The target was a NifU-like protein from the Terrabacteria group, possibly a single domain of it. Its site combined a helical surface with an adjoining cysteine-bearing loop, and the binder was a nanobody.

Target sequence: MRDEARLEQMRSTLAADGYHLSVTENDSGYDVRITADPEACADCLVPKKVLASMLEPILGVGADAIRLTYPSDVEAAETPSA

Starting nanobody: EVQLVESGGGVVQPGGSLRLSCAASGFTFSHYSMYWYRQAAGIERELIATITINGSTRYVDSVKGRFTISRDNSENTMYLQMNSLRAEDTGLYYCARRERALSPIYYWGQGTLVTVSS

Modelled complex:
Amino acid sequence: MRDEARLEQMRSTLAADGYHLSVTENDSGYDVRITADPEACADCLVPKKVLASMLEPILGVGADAIRLTYPSDVEAAETPSA
Amino acid sequence: EVQLVESGGGVVQPGGSLRLSCAASGFTFSHYSMYWYRQAAGIERELIATITINGSTRYVDSVKGRFTISRDNSENTMYLQMNSLRAEDTGLYYCARRERALSPIYYWGQGTLVTVSS
């Protein structure tokens, strides 16, 4: 069971630096995507291993079940379908 | 080398105003949210205001309506306009920046002293 309060705290902290957190459940765990506003620094996030460690207790899964996508992974703006 | 240098502190009467500046160098200023902290004697540093990379602002309740944070990215400078000053606003004022998004505050200026005395 995911901790919505801690997830929302993380989302708010990211938003202050121009990042947007998206968390989507998939077949084997979670797909976690961070996108950046045009004015944000695409490569100024904590390393993925650090973020995965922060997310494990929040999402209730191990880091192996979390697929992280950072803004630096995808340069072109990709608009996910609903 | 990241440097943050505060200025504009001084002695002021209650009800008075001061404008603090934070000059930044050694990094791309526009990429980072910036923070003002203050520290009174015998107390831990207290976050008082935040300005995001897109200019949105947040304040603690004790300064809302009296303090205004702003930034000028072309000058690599953040400001804190302090109005209606009170004795409890006395302290050392720091500008600060996180090392990375989601990391703790890591970069600090040396501080500028604000004294509000009756």
């Amino acid at each position: 069971m995911r901790d919505e309060a801690r997830l929302e705290q993380m989302r708010s902290t990211l938003a202050a630096d121009g990042y947007h957190l998206s968390v989507t459940e998939n077949d084997s765990g979670y797909d976690v995507r961070i996108t950046a506003d045009p004015e944000a620094c695409a490569d100024c996030l904590v390393p993925k291993k650090v973020l995965a460690s922060m997310l494990e207790p929040i999402l209730g899964v191990g880091a192996d079940a979390i697929r992280l996508t950072y803004p630096s992974d995808v340069e072109a703006a990709e608009t996910p379908s609903a | 080398e990241v440097q943050l240098v505060e200025s504009g502190g001084g002695v002021v009467q209650p009800g008075g105003s001061l404008r603090l500046s934070c000059a930044a160098s050694g990094f791309t200023f526009s990429h980072y949210s910036m923070y003002w902290y203050r520290q009174a004697a015998g107390i831990e540093r207290e976050l008082i205001a935040t300005i995001t990379i897109n200019g949105s602002t947040r304040y603690v309740d004790s300064v809302k309506g009296r303090f205004t944070i702003s930034r000028d990215n072309s000058e690599n400078t953040m400001y804190l306009q302090m109005n209606s000053l009170r004795a409890e606003d006395t302290g050392l004022y720091y500008c600060a920046r996180r090392e990375r998004a989601l990391s703790p505050i890591y970069y600090w200026g040396q501080g500028t002293l604000v004294t509000v005395s009756s």

Numbering runs sequentially along each chain, without an antibody scheme. CDR1 and CDR2 met the target around A16 and D17, at the end of a helix, and reached the loop carrying C41 and C44. CDR3 lay along target residues D43 to V46 and against the helix.

All structures and mutation effects here were computed, not measured. Each round changed the template, meaning the best design so far.

## Round 1: T52->S

In the starting template, T52->S seemed inconsequential for predicted binding. This CDR2 residue rested on target A16 with or without its methyl group. Nearby, binder S33 exchanged its hydrogen bond to the A16 backbone for packing, while binder L102 picked up target M54. The template kept threonine.

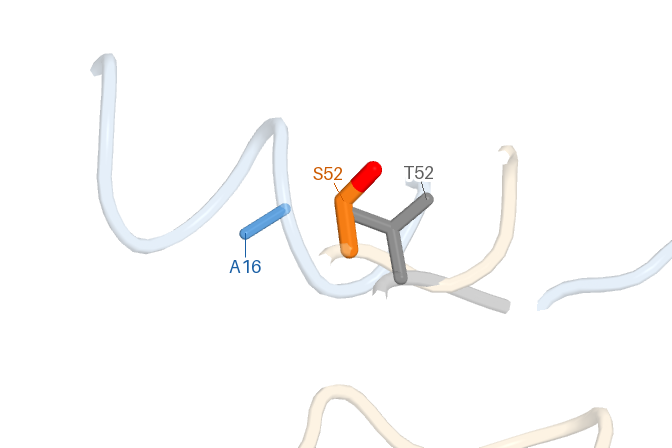
T52->S beside target A16, with the old side chain gray, the new one orange and the target blue. Dashes in these pictures mark polar contacts in a single prediction; a bond that most other predictions lack is treated as absent in the text.

## Round 2: S33->D

S33->D against the template gave the predicted advantage to the template. In CDR1, serine had hydrogen-bonded to target D17 and the backbone of A16. The variant could not be placed reliably, but a carboxylate beside D17 would plausibly replace a hydrogen-bond donor with a repelling charge.

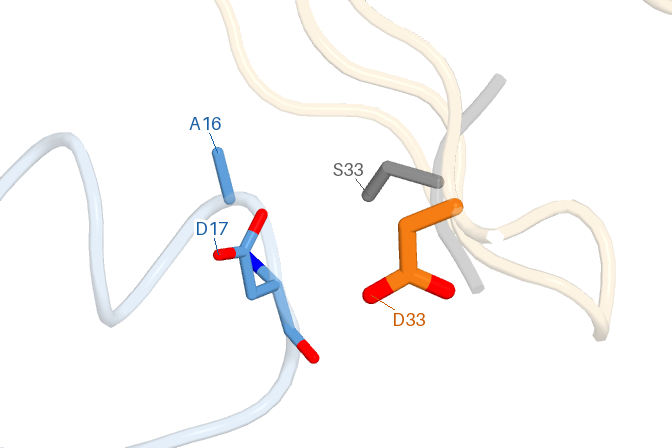
S33->D with target A16 and D17.

## Round 3: S103->D

Relative to the template, S103->D was predicted to bind worse. This CDR3 serine only grazed target V46, and the variant had no dependable pose, so the contacts did not explain the loss.

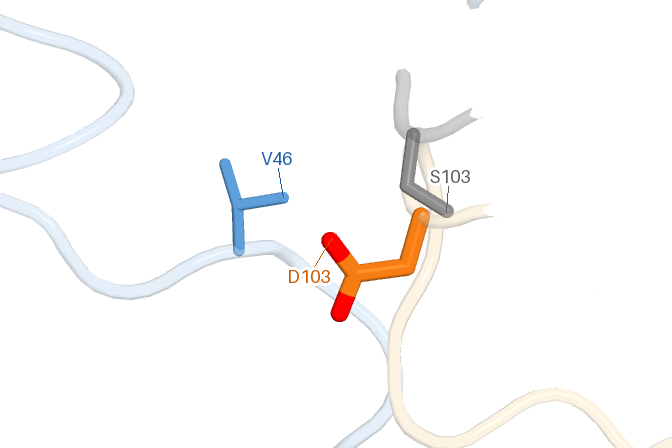
S103->D beside target V46.

## Round 4: S33->T

With S33->T, affinity was expected to increase. Threonine kept the hydrogen bonds to target D17 and the A16 backbone, added packing on A16, and bonded to D17 through its own backbone too. Elsewhere, binder L102 gained target M54 and binder Y32 lost target C44. The extra methyl probably improved the fit while preserving the hydroxyl's role. T33 was carried forward.

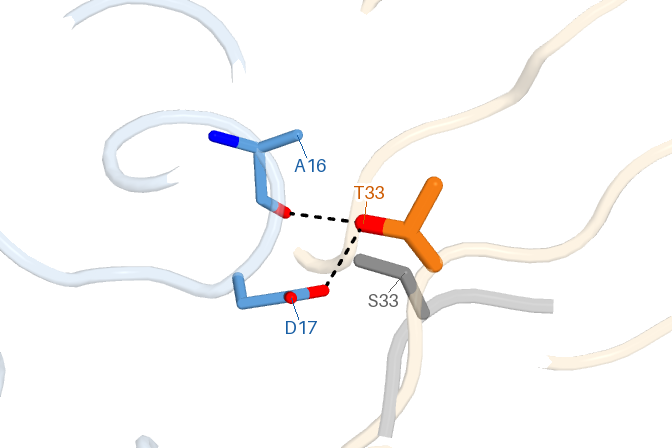
S33->T with target A16 and D17.

## Round 5: I53->T

The prediction placed I53->T far below the new template. This CDR2 isoleucine had covered target D17, G18 and A40 while its backbone hydrogen-bonded to that of A16. No trustworthy pose emerged for threonine, which was perhaps too small and polar to cover the surface beside the glycine.

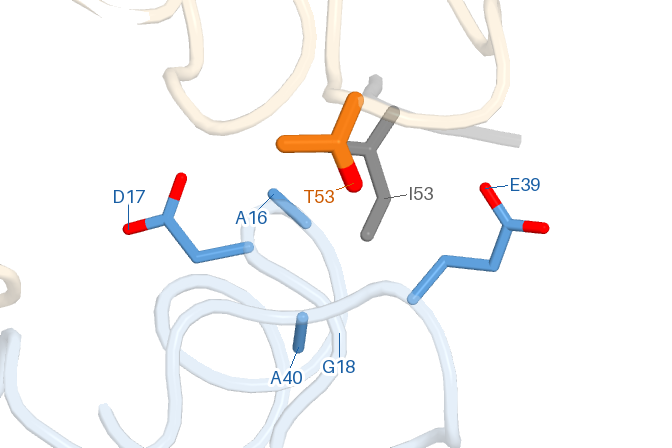
I53->T among target A16, D17, G18, E39 and A40.

## Round 6: A101->L

A101->L appeared strongly unfavorable to modelled binding. The CDR3 alanine had nestled against target D17, Y19 and L45, with a main-chain hydrogen bond to C44. The variant's placement was uncertain, but leucine probably needed more room than this close approach allowed.

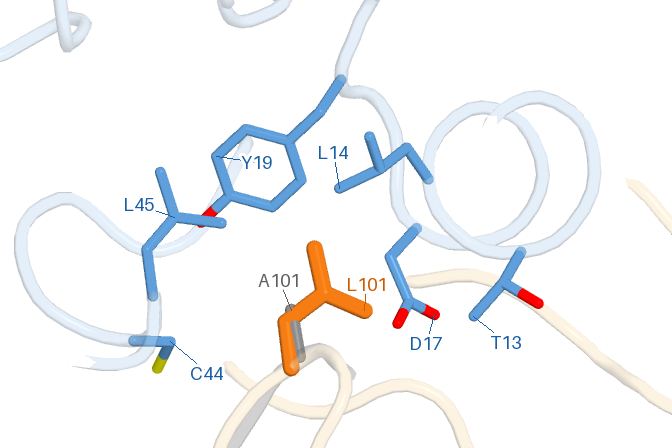
A101->L with target T13, L14, D17, Y19, C44 and L45.

## Round 7: S103->N

Between S103->N and the template, the prediction favored the template. Serine had only brushed target V46, and the variant gave no reliable contacts to compare. Since neutral asparagine lost ground as aspartate had, charge alone was an unlikely cause; serine may have suited the shape of CDR3.

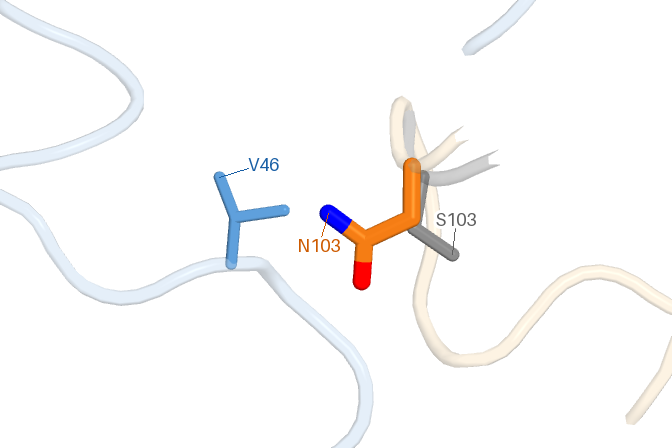
S103->N beside target V46.

## Round 8: L102->Y

Compared with the template, L102->Y was predicted to bind far worse. In CDR3, leucine had occupied a largely hydrophobic patch formed by target T13, L14, V46 and M54. The variant's pose remained unresolved, though a long, rigid ring with a polar tip might fit that patch poorly.

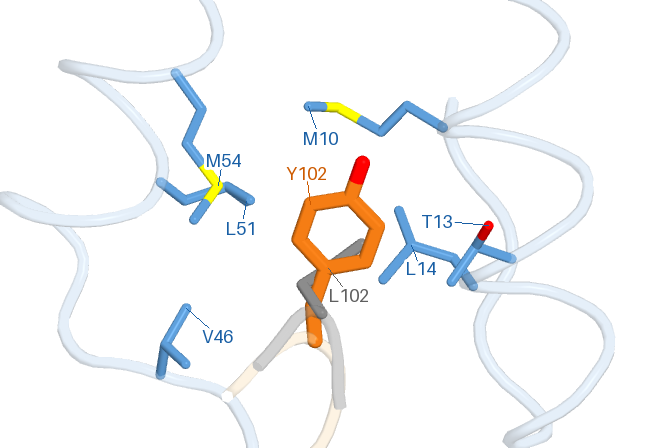
L102->Y among target M10, T13, L14, V46, L51 and M54.

## Round 9: R98->K

Following R98->K, affinity was expected to decrease. This CDR3 arginine made only marginal contact with target T13, and the lysine variant could not be positioned with confidence. The positive charge was preserved, and the contacts offered no clear explanation.

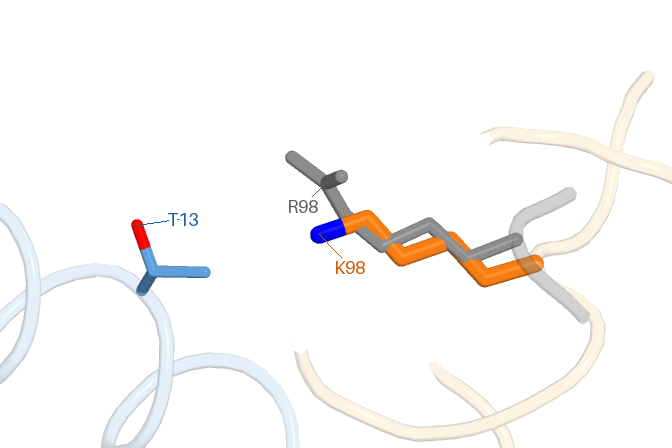
R98->K beside target T13.

## Round 10: I53->P

I53->P ranked far below the template in predicted binding. Isoleucine had packed against target D17, G18 and A40 and shared a backbone hydrogen bond with A16. Proline lacks an amide hydrogen and constrains the loop, so it could have disturbed both, although no firm pose was available to show this. Like threonine, it also offered less hydrophobic reach.

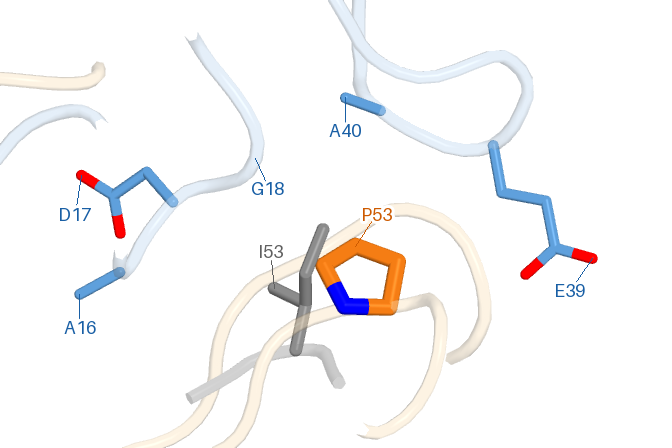
I53->P among target A16, D17, G18, E39 and A40.

## Round 11: R100->D

Placed in the template, R100->D looked highly unfavorable to predicted binding. The CDR3 arginine had stretched along target C44, L45 and V46, hydrogen-bonding to the backbones of D43 and L45. The new arrangement was uncertain, but aspartate is much shorter, lacks side-chain donors and would probably bring negative charge near target D43.

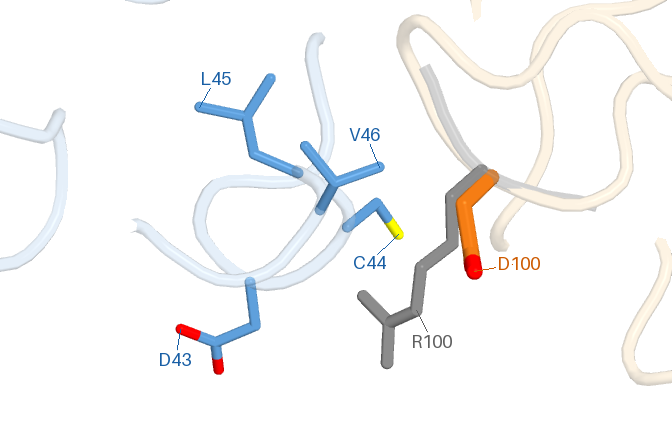
R100->D along target D43, C44, L45 and V46.

## Round 12: T52->S

Against the template now carrying T33, T52->S had the predicted advantage. Both threonine and serine leaned on target A16, so the contacts did not account for the gain. The same mutation had tied when binder position 33 was serine, suggesting that these neighbors on A16 influenced each other. S52 joined T33 in the template.

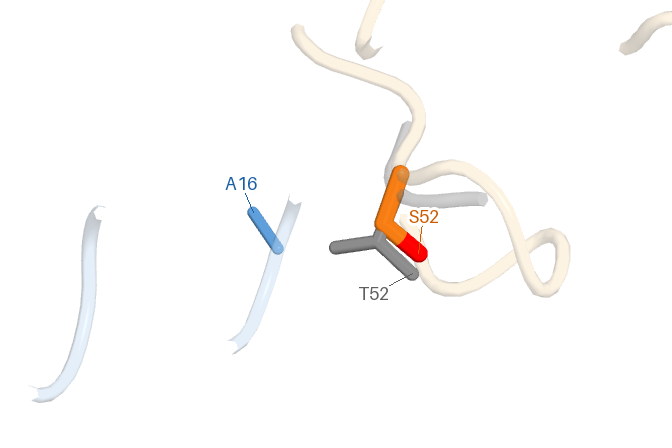
T52->S beside target A16.

## Round 13: A101->Y

Relative to the updated template, A101->Y was expected to bind far worse. Alanine had fitted against target D17, Y19 and L45 with its backbone bonded to that of C44. Tyrosine yielded no convincing pose, consistent with the shortage of space inferred for leucine.

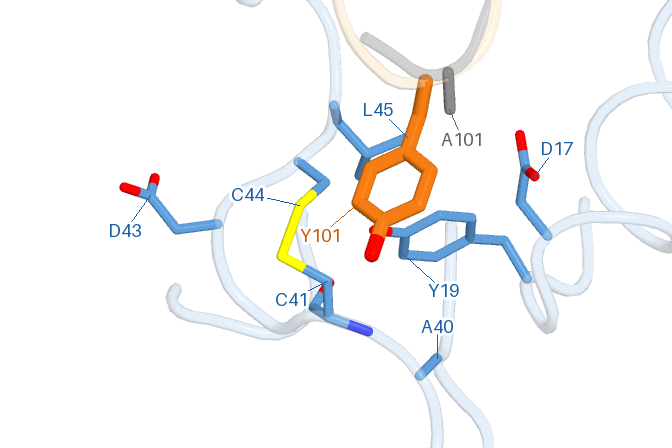
A101->Y, laid onto the earlier design's pose, with target D17, Y19, A40, C41, D43, C44 and L45.

## Round 14: H31->W

With H31->W, predicted affinity rose sharply. In CDR1, histidine had touched target C41, whereas tryptophan lay across both C41 and C44. Its broad indole ring probably suited the polarizable sulfur atoms and covered more of the loop. Binder R58 lost its hydrogen bond to target S12, apparently an affordable cost. W31 entered the template.

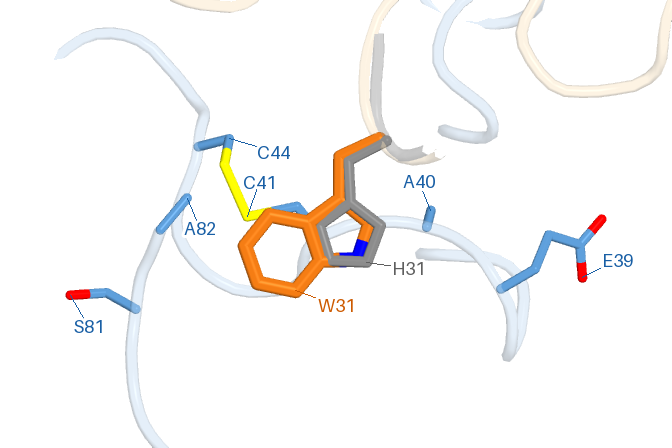
H31->W with target E39, A40, C41, C44, S81 and A82.

## Round 15: A101->L

The computation put A101->L far below the template containing W31. Alanine still sat against target D17, Y19 and L45, here with main-chain hydrogen bonds to both C44 and V46. Leucine again could not be placed securely, suggesting that the changes in CDR1 and CDR2 had opened no extra room.

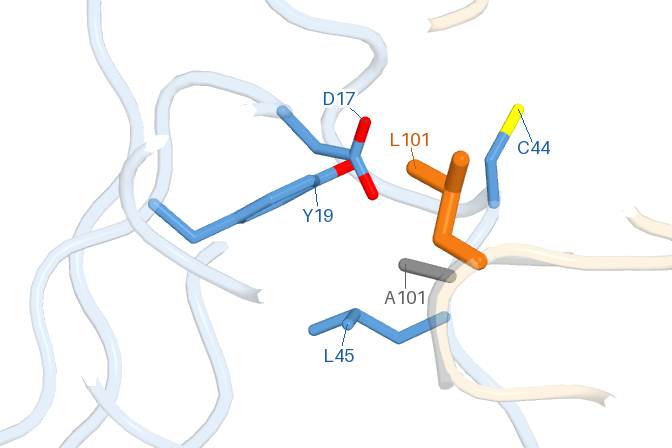
A101->L with target D17, Y19, C44 and L45.

## Round 16: W31->L

W31->L seemed very unfavorable to modelled binding. Leucine retained contact with target C41 but lost C44, returning to the pattern seen with histidine. Hydrophobicity alone was apparently insufficient, and the span of the tryptophan ring probably mattered.

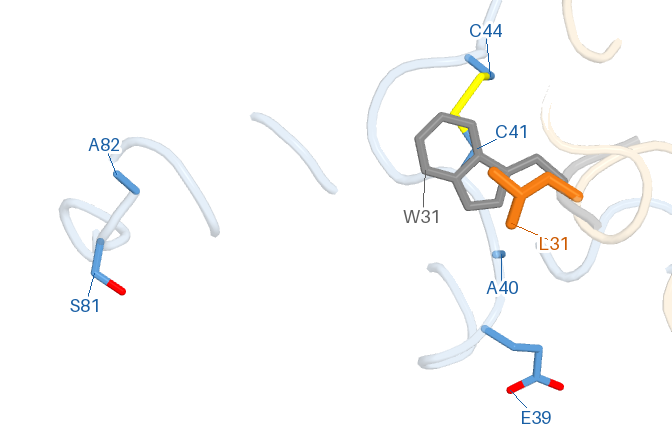
W31->L with target E39, A40, C41, C44, S81 and A82.

## The final design and what the target favored

The best design was H31->W/S33->T/T52->S, reached in round 14. It was predicted to bind far better than the starting nanobody, with moderate confidence in the modelled interface.

Final nanobody: EVQLVESGGGVVQPGGSLRLSCAASGFTFSWYTMYWYRQAAGIERELIATISINGSTRYVDSVKGRFTISRDNSENTMYLQMNSLRAEDTGLYYCARRERALSPIYYWGQGTLVTVSS

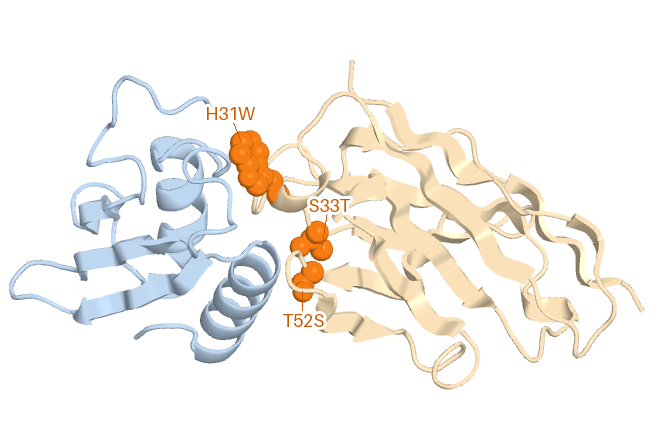
The whole final complex, with the target pale blue, the binder pale orange and the side chains that differ from the start as orange spheres.

Along the target's cysteine loop, the predictions favored a broad aromatic at binder position 31, spanning C41 and C44, and arginine at 100, donating hydrogen bonds to the loop backbone. Around target A16 and D17, they favored threonine at binder position 33, serine at 52 once that threonine was present, and isoleucine at 53, which supplied both packing and a backbone hydrogen bond. In CDR3 they also preferred a small alanine at 101, where the two backbones met, and an aliphatic leucine at 102 for the hydrophobic patch.

They disfavored aspartate at binder positions 33 and 100, near the target's own acids, as well as bulk at 101, tyrosine at 102, threonine or proline at 53, and the smaller residues tried at 31. They also favored leaving binder R98 and S103 alone, even though both made little contact with the target.